This site on the target sets a mixed chemical problem. An exposed tryptophan and several aliphatic side chains call for greasy contact. Beside them, a stretch rich in serine and glycine runs from a loop into a helix and asks for hydrogen bonds, while a histidine, an aspartate and some lysines add polarity and charge. A binder has to satisfy both kinds of surface at once.

The target is an aconitase X swivel domain-containing protein from Micrococcales, and the binder is a 64-residue minibinder. Every structure and every verdict on binding below is computed; none is measured in the laboratory.

Target sequence: MTVVSGHGRVLVGGKAEGEVLRCTQAISGWGGIDPKTGAIVETRHPQRGSVLTGKILVIPGAKGSSGWSGQFHIAKVLGTQPAAIITSSMNSKLALGLQVLGVPALIEVDDRVHAALQDGARARIDDGRVKVWVQGEETGDDDV
Starting binder sequence: MKKTLEEYKEEVYKKYDTAKSLEELEDFLEDFFEEVKETIPNPEDLVALFYFMKEMHKKFQELQ

This is the structural model for those sequences.
């Protein structure tokens, strides 16, 4: 177990902790997520079927179109939202959605930390501070 | 405005039926939801409307 620490630029402040759900492809607003289930439903997406509820969602950004504000509003109403969002890019539609959602959100996370944010890792966000507990080769003595 | 859930769905369907591109429909849906989300007090109705909007978007997209 390896701990990687660093920073990102705060879009929405706050604290969150959870399992990382890493998306290597962007998600669209209208067709990408099912707010009732919290599942990624984007056609041909590597994480299709994965549930993002309560996780640290790591995405490259929004794919094209609108729908983020409404989608996140409904997810919040239903309690299926992620614990936090880390994105590599931003557009105005995703930005509006993040404000509506109100969970911690970061952009421009340090490269080392971003590389560590892989599926099954655990992460903690405290405003702009990020810690990642990396799943990987276990040595048994990394606890020190 | 005191519209029923079904009246809101009818507005969405009319746009679905008349929009000339996916972008036009998407722009309408975003603006429409932002306008009505504060008007519909019942969460179940708001969720139902949003899912109708998602259905119309999906159907339009499949026709492209």

The starting binder meets the target with its second and third helices. On helix 2, E26 and L29 lie against target W30, E30 and E34 reach the serine-glycine stretch, and F33 and K37 meet H73. On helix 3, L46, V47 and F50 cover I74, Y51 works around D34 and K36, and M53, K54 and H57 sit near W30. Each round mutates the best design so far.

Round 1 tries E34→Q. In the starting binder, E34 on helix 2 hydrogen-bonds to target S69. Computed binding is essentially unchanged, and the best design so far stays as it is. Q34 keeps the bond to S69, and the neighboring E30 now bonds to S69 too. The two side chains are similar in size and both polar, so the negative charge probably matters little here.

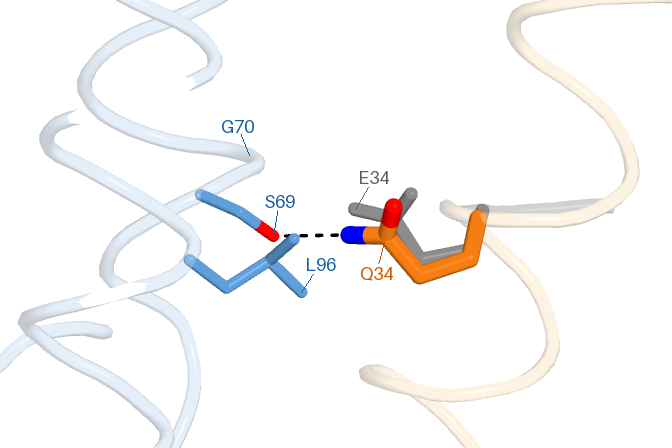
Close-up of E34→Q near target S69, G70 and L96, with the old side chain in gray, the new one in orange and the target's residues in blue. These views use one predicted model apiece and draw its polar contacts as dashes; only those that persist from model to model count as bonds in the text.

Round 2 combines E30→F + E34→D. E30 rests on target S66 and hydrogen-bonds to the backbone of G67, while E34 holds S69. The pair comes out far behind in the prediction and is dropped. The model no longer settles on a reliable placement, so no new contacts can be read. Phenylalanine cannot make E30's side-chain hydrogen bond, which may contribute, but the round does not separate the two mutations.

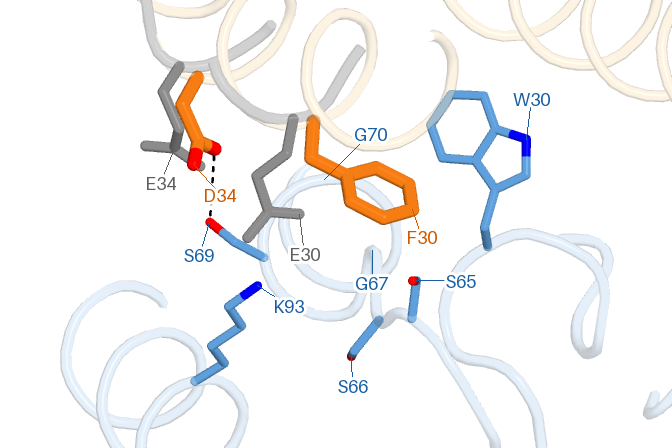
Close-up of E30→F + E34→D near target W30, S65, S66, G67, S69, G70 and K93.

Round 3 moves to helix 3 with Y51→F + M53→D. Y51 hydrogen-bonds to target D34 and to the backbone of K36 and lies against D34, P35 and K36; M53 rests on W30. Computed binding goes down sharply, so the best design so far is kept. The pose is lost. Removing the tyrosine's hydroxyl and placing a charge beside W30 are both plausible causes, and they cannot be told apart here.

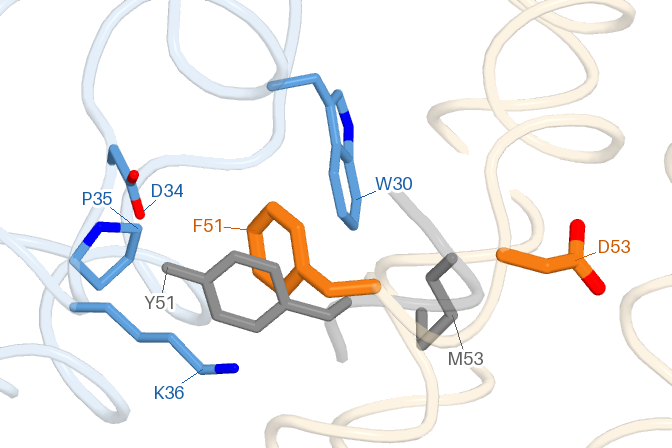
Close-up of Y51→F + M53→D, laid onto the earlier design's pose, near target W30, D34, P35 and K36.

Round 4 pairs F33→W + Y51→N. F33, on helix 2, packs against target G70, H73 and I74; Y51 has the D34 and K36 contacts just described. The double mutant underperforms in silico by a wide margin and is set aside. Again the model offers no trustworthy arrangement. Tryptophan is bulkier than phenylalanine and asparagine lacks an aromatic ring, so either change could be at fault.

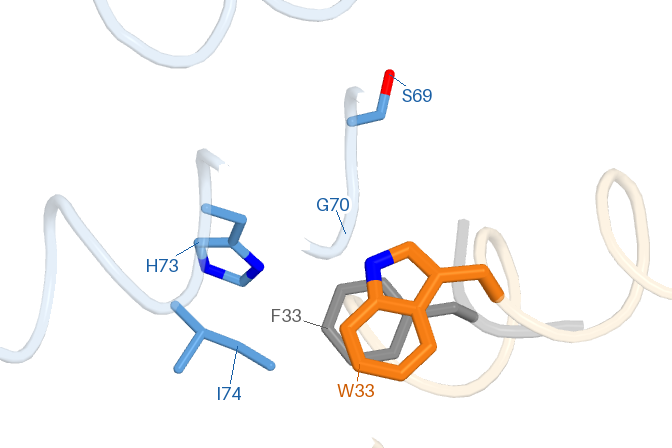
Close-up of F33→W near target S69, G70, H73 and I74.

Round 5 tests Y51→D alone, at the residue that bonds to target D34 and to the backbone of K36. The mutation is predicted to weaken binding greatly, and the best design so far does not change. No dependable contacts remain. With a single mutation the loss belongs to this position, and a likely reason is that a second negative charge is unwelcome next to D34.

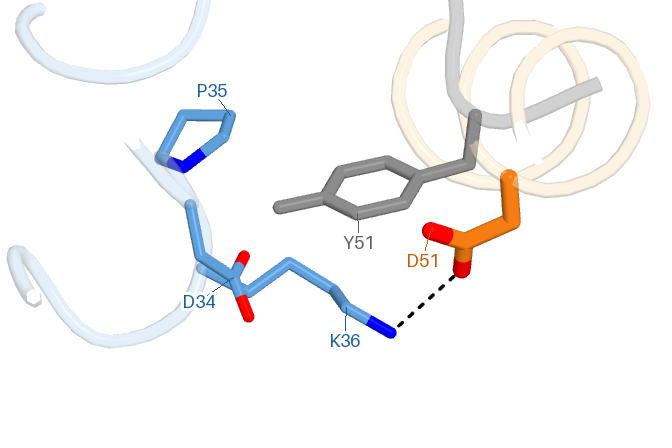
Close-up of Y51→D near target D34, P35 and K36.

Round 6 joins E26→D + K37→A, both on helix 2. E26 lies against target W30 and hydrogen-bonds to S65; K37 packs on H73. In the prediction the pair falls far behind, and it is not carried forward. The complex has no clear modelled pose. Both new side chains are shorter than the old ones, so lost reach is a reasonable guess, though the blame cannot be divided.

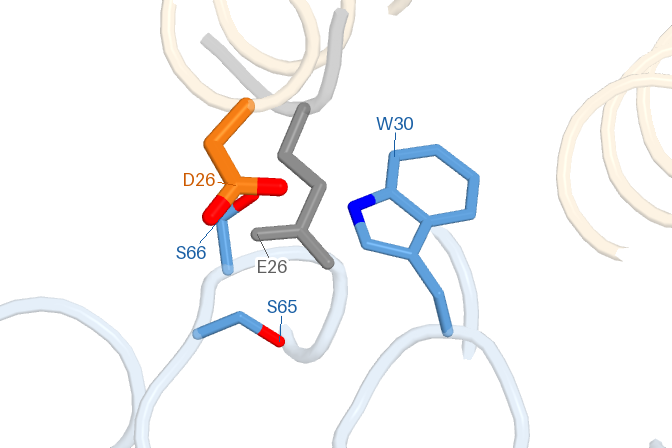
Close-up of E26→D, laid onto the earlier design's pose, near target W30, S65 and S66.

Round 7 returns to the same glutamate with E26→R, again replacing the contact with target W30 and the hydrogen bond to S65. Computed binding drops steeply, and the best design so far stands. The placement dissolves here as well. Arginine is long and polar but reverses the charge, which suggests that a polar group alone is not enough at this position.

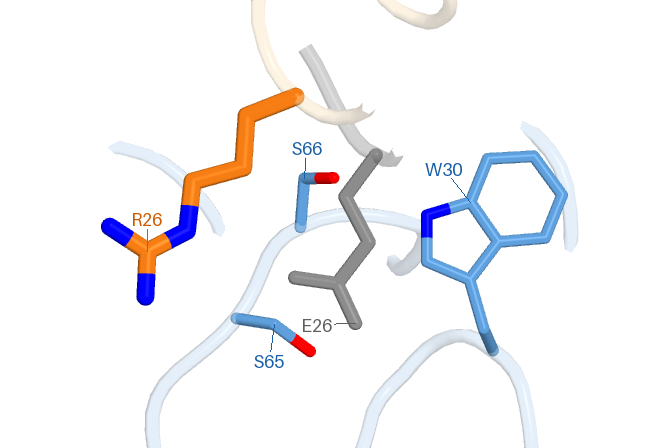
Close-up of E26→R, laid onto the earlier design's pose, near target W30, S65 and S66.

Round 8 makes E34→D + L46→E. E34 bonds to target S69; L46, on helix 3, packs against I74. The design comes out level with the best so far, which is kept. D34 still hydrogen-bonds to S69, and E46 gives up I74 for a hydrogen bond to H73. One polar contact may roughly repay the greasy one it replaces, although the two mutations could also be offsetting each other.

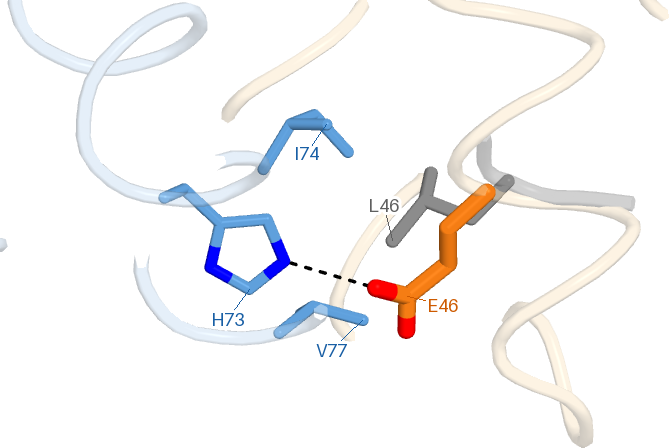
Close-up of L46→E near target H73, I74 and V77.

Round 9 tries E34→L, replacing the side chain that bonds to target S69. Computed binding goes up, and this becomes the best design so far. L34 now packs on L96, while E30 picks up a hydrogen bond to S69 and F33 touches S69. Y51 loses its contact with P35, and K54 its bond to the backbone of I33. A nonpolar side chain probably suits the nonpolar L96, and E30 keeps S69 supplied with a polar partner.

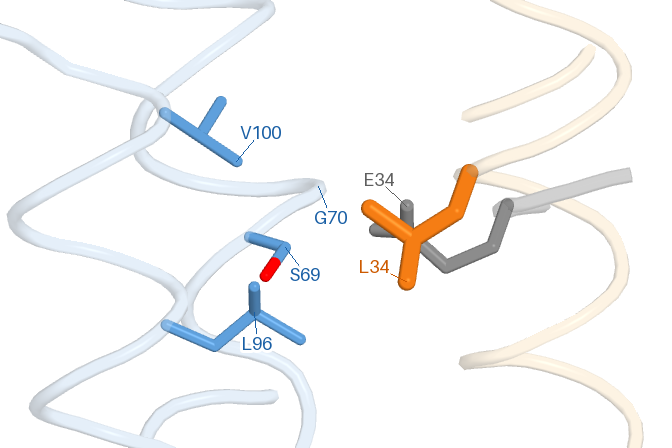
Close-up of E34→L near target S69, G70, L96 and V100.

Round 10 applies E30→D + M53→I to this new best. E30 now hydrogen-bonds to target S69 and to the backbone of G67 and lies against K93; M53 rests on W30. The pair is predicted to weaken binding severely and is discarded. No contacts can be assigned with confidence. Aspartate keeps the charge but is shorter, so it may not span the same partners; the part played by M53→I stays open.

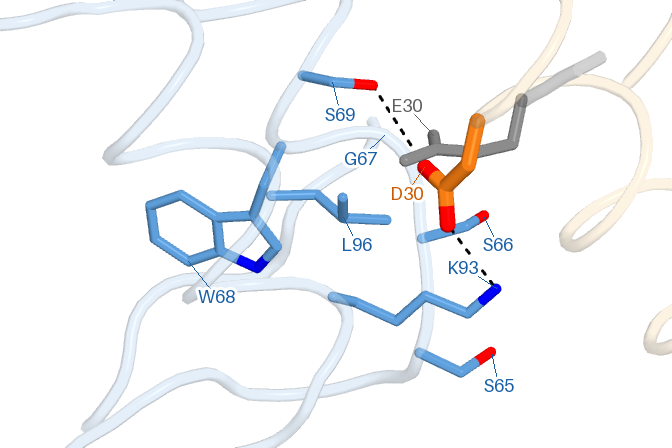
Close-up of E30→D near target S65, S66, G67, W68, S69, K93 and L96.

Round 11 sets F33→Q + L34→T. F33 packs on target S69, G70, H73 and I74, and L34 on L96. Computed binding collapses, leaving the best design so far in place. The model gives no firm pose. Both mutations swap a nonpolar side chain for a polar one, which likely costs greasy contact, but their shares are unknown.

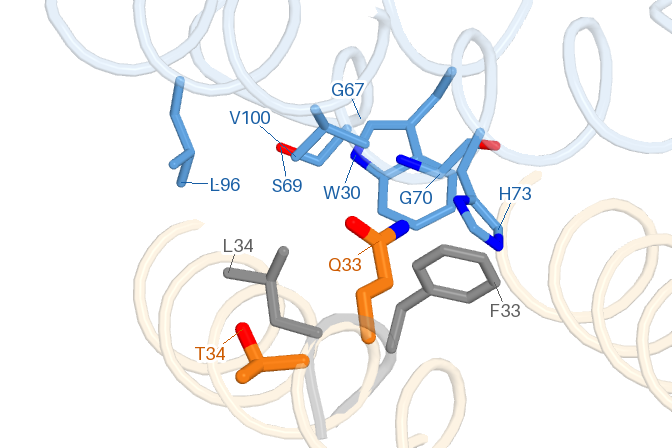
Close-up of F33→Q + L34→T, laid onto the earlier design's pose, near target W30, G67, S69, G70, H73, L96 and V100.

Round 12 places an aromatic ring beside target W30 with E26→F, at the residue that also hydrogen-bonds to S65. The mutant trails far behind in silico, and the best design so far holds. Its interface cannot be resolved. Phenylalanine could in principle suit W30, but it cannot hydrogen-bond to S65 through its side chain, which may be part of the cost.

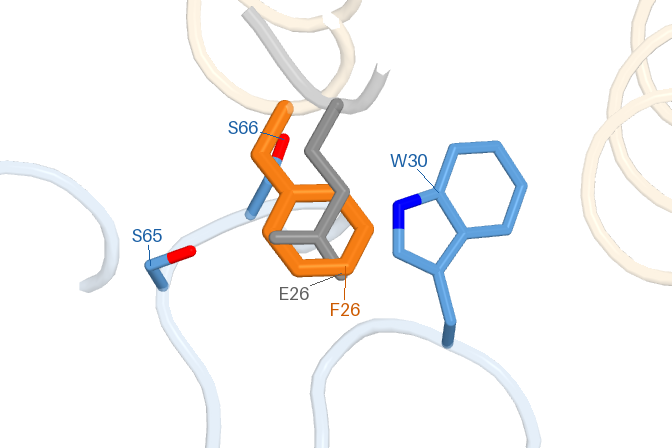
Close-up of E26→F near target W30, S65 and S66.

Round 13 combines L34→F + L46→I, changing the side chains that meet target L96 and I74. The result is plainly behind in the prediction, so neither mutation is kept. F34 finds no lasting contact, I46 only grazes H73 and I74, and F33 lets go of S69, though K54 regains its bond to the backbone of I33. The larger ring may fit poorly where leucine sits well.

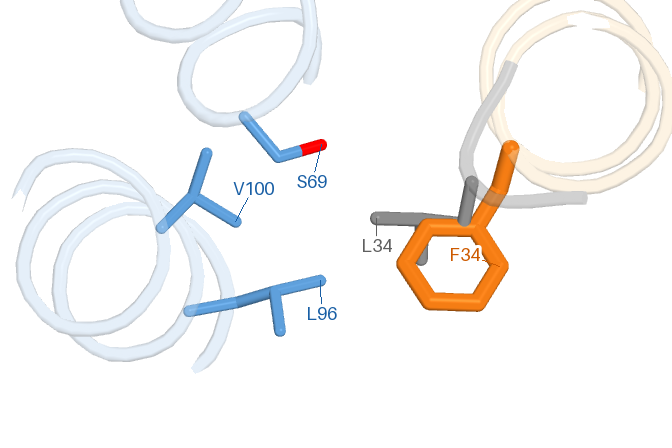
Close-up of L34→F near target S69, L96 and V100.

Round 14 pairs F33→S + L46→I. F33 covers target S69, G70, H73 and I74, and L46 meets I74. Computed binding falls a long way, and the best design so far remains. The modelled placement is lost. Serine is small and polar, so it probably leaves much of F33's surface uncovered, though L46→I may add to the damage.

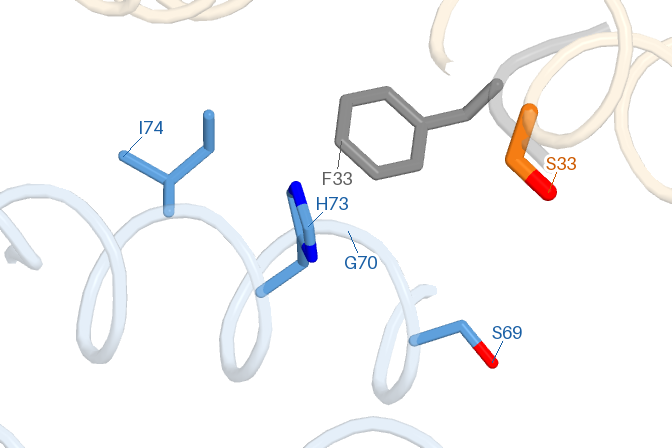
Close-up of F33→S, laid onto the earlier design's pose, near target S69, G70, H73 and I74.

Round 15 tests E30→R alone, at the residue that bonds to target S69 and the backbone of G67 and rests on K93. The mutation is predicted to be heavily damaging and goes no further. No credible set of contacts emerges. Arginine brings a positive charge close to K93, where repulsion is the likely problem.

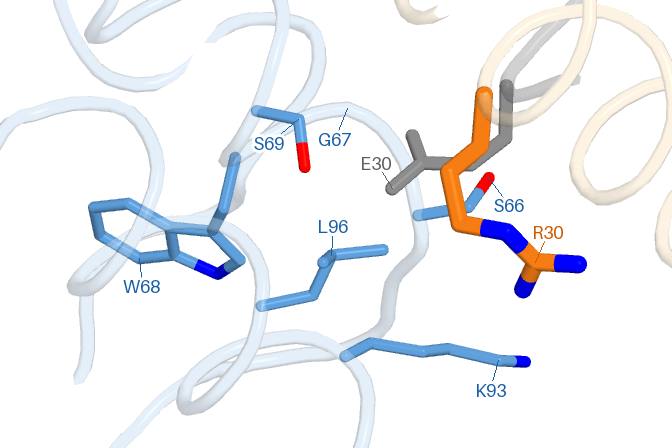
Close-up of E30→R near target S66, G67, W68, S69, K93 and L96.

Round 16 tries L46→K alone, at the leucine that packs on target I74. The mutant underperforms in silico, clearly but without collapsing, and the best design so far is retained. K46 hydrogen-bonds to H73 but no longer packs on I74, and F33 loses S69. The new polar contact apparently does not make up for the greasy ones.

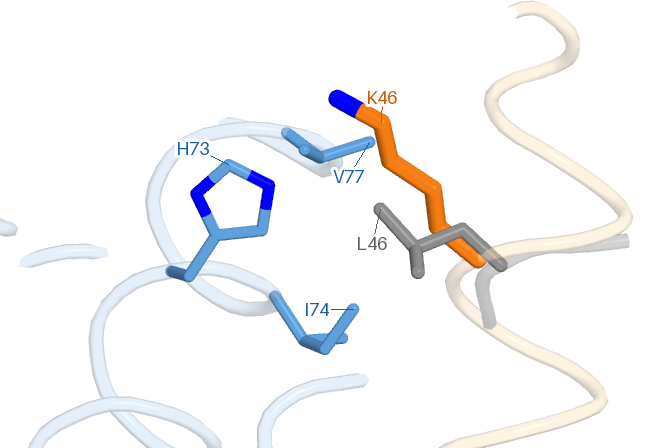
Close-up of L46→K near target H73, I74 and V77.

Round 17 adds two hydroxyls with F33→Y + F50→Y. F33 packs on target S69, G70, H73 and I74; F50, on helix 3, packs on G70, Q71 and I74. The pair comes out ahead in the prediction and becomes the best design so far. Both tyrosines keep their predecessors' packing, and Y33 gains a hydrogen bond to H73, while L46 no longer touches I74. That extra bond is a likely source of the gain, but the two mutations are not tested apart.

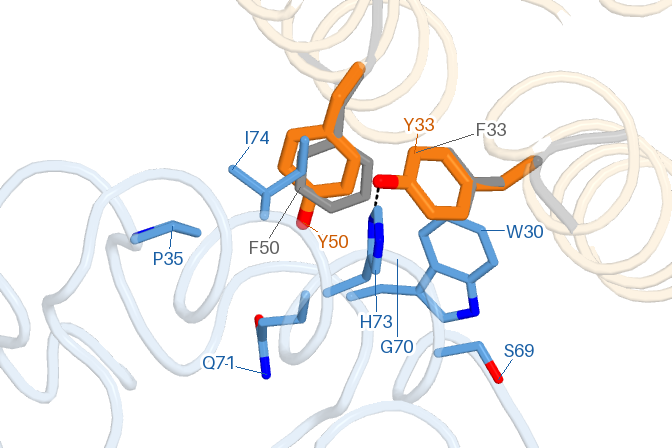
Close-up of F33→Y + F50→Y near target W30, P35, S69, G70, Q71, H73 and I74.

Round 18 makes K37→M, at the helix 2 residue that packs on target H73 and V100. Computed binding barely moves, and the best design so far is unchanged. M37 packs on the same two residues. The contact seems to rest on the length of the side chain more than on lysine's charge.

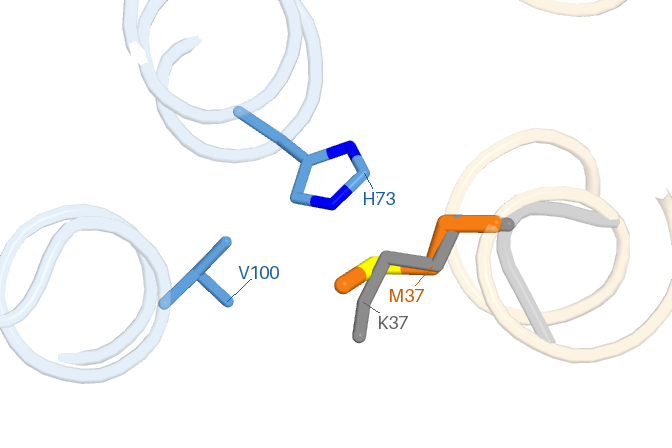
Close-up of K37→M near target H73 and V100.

The overall best is therefore the design from round 17, which carries F33→Y, E34→L and F50→Y and is predicted to bind far better than the starting binder.

Final binder sequence: MKKTLEEYKEEVYKKYDTAKSLEELEDFLEDFYLEVKETIPNPEDLVALYYFMKEMHKKFQELQ

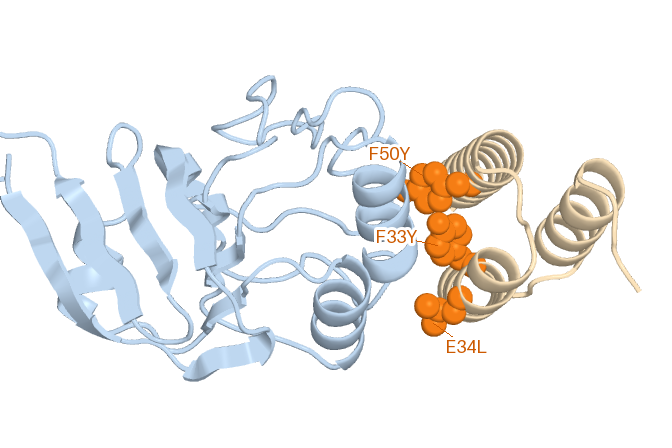
The whole final complex, with the target in pale blue, the binder in pale orange and the side chains that differ from the start as orange spheres.

What does this target want from a binder? The predictions favor a glutamate at position 30, bonding to target S69 and the backbone of G67 beside K93: arginine alone fails badly there, and phenylalanine and aspartate fail in company. They also favor glutamate at 26, against W30, since arginine and phenylalanine each cost a great deal alone, as does aspartate alongside K37→A. Tyrosine at 51 serves D34 and the backbone of K36; aspartate alone is very costly, and the phenylalanine and asparagine pairs fare no better.

Position 33 wants an aromatic ring of moderate size over S69, G70, H73 and I74. Tyrosine appears in the best design, while tryptophan, glutamine and serine all sit in failing pairs. Tyrosine at 50 is compatible with that success, but its own share is unknown. Position 34 favors leucine; glutamine merely matches the original glutamate, and the pairs containing threonine or phenylalanine do worse.

Other positions look more forgiving. Lysine and methionine are interchangeable at 37. At 46, lysine weakens predicted binding, glutamate breaks even in a pair, and isoleucine is never tested alone. Changes to M53 appear only in failing pairs, so its role remains uncertain. Above all, the predictions advise against adding negative charge beside D34 or positive charge beside K93, and against giving up the hydrogen-bonding glutamates on helix 2 at 26 and 30.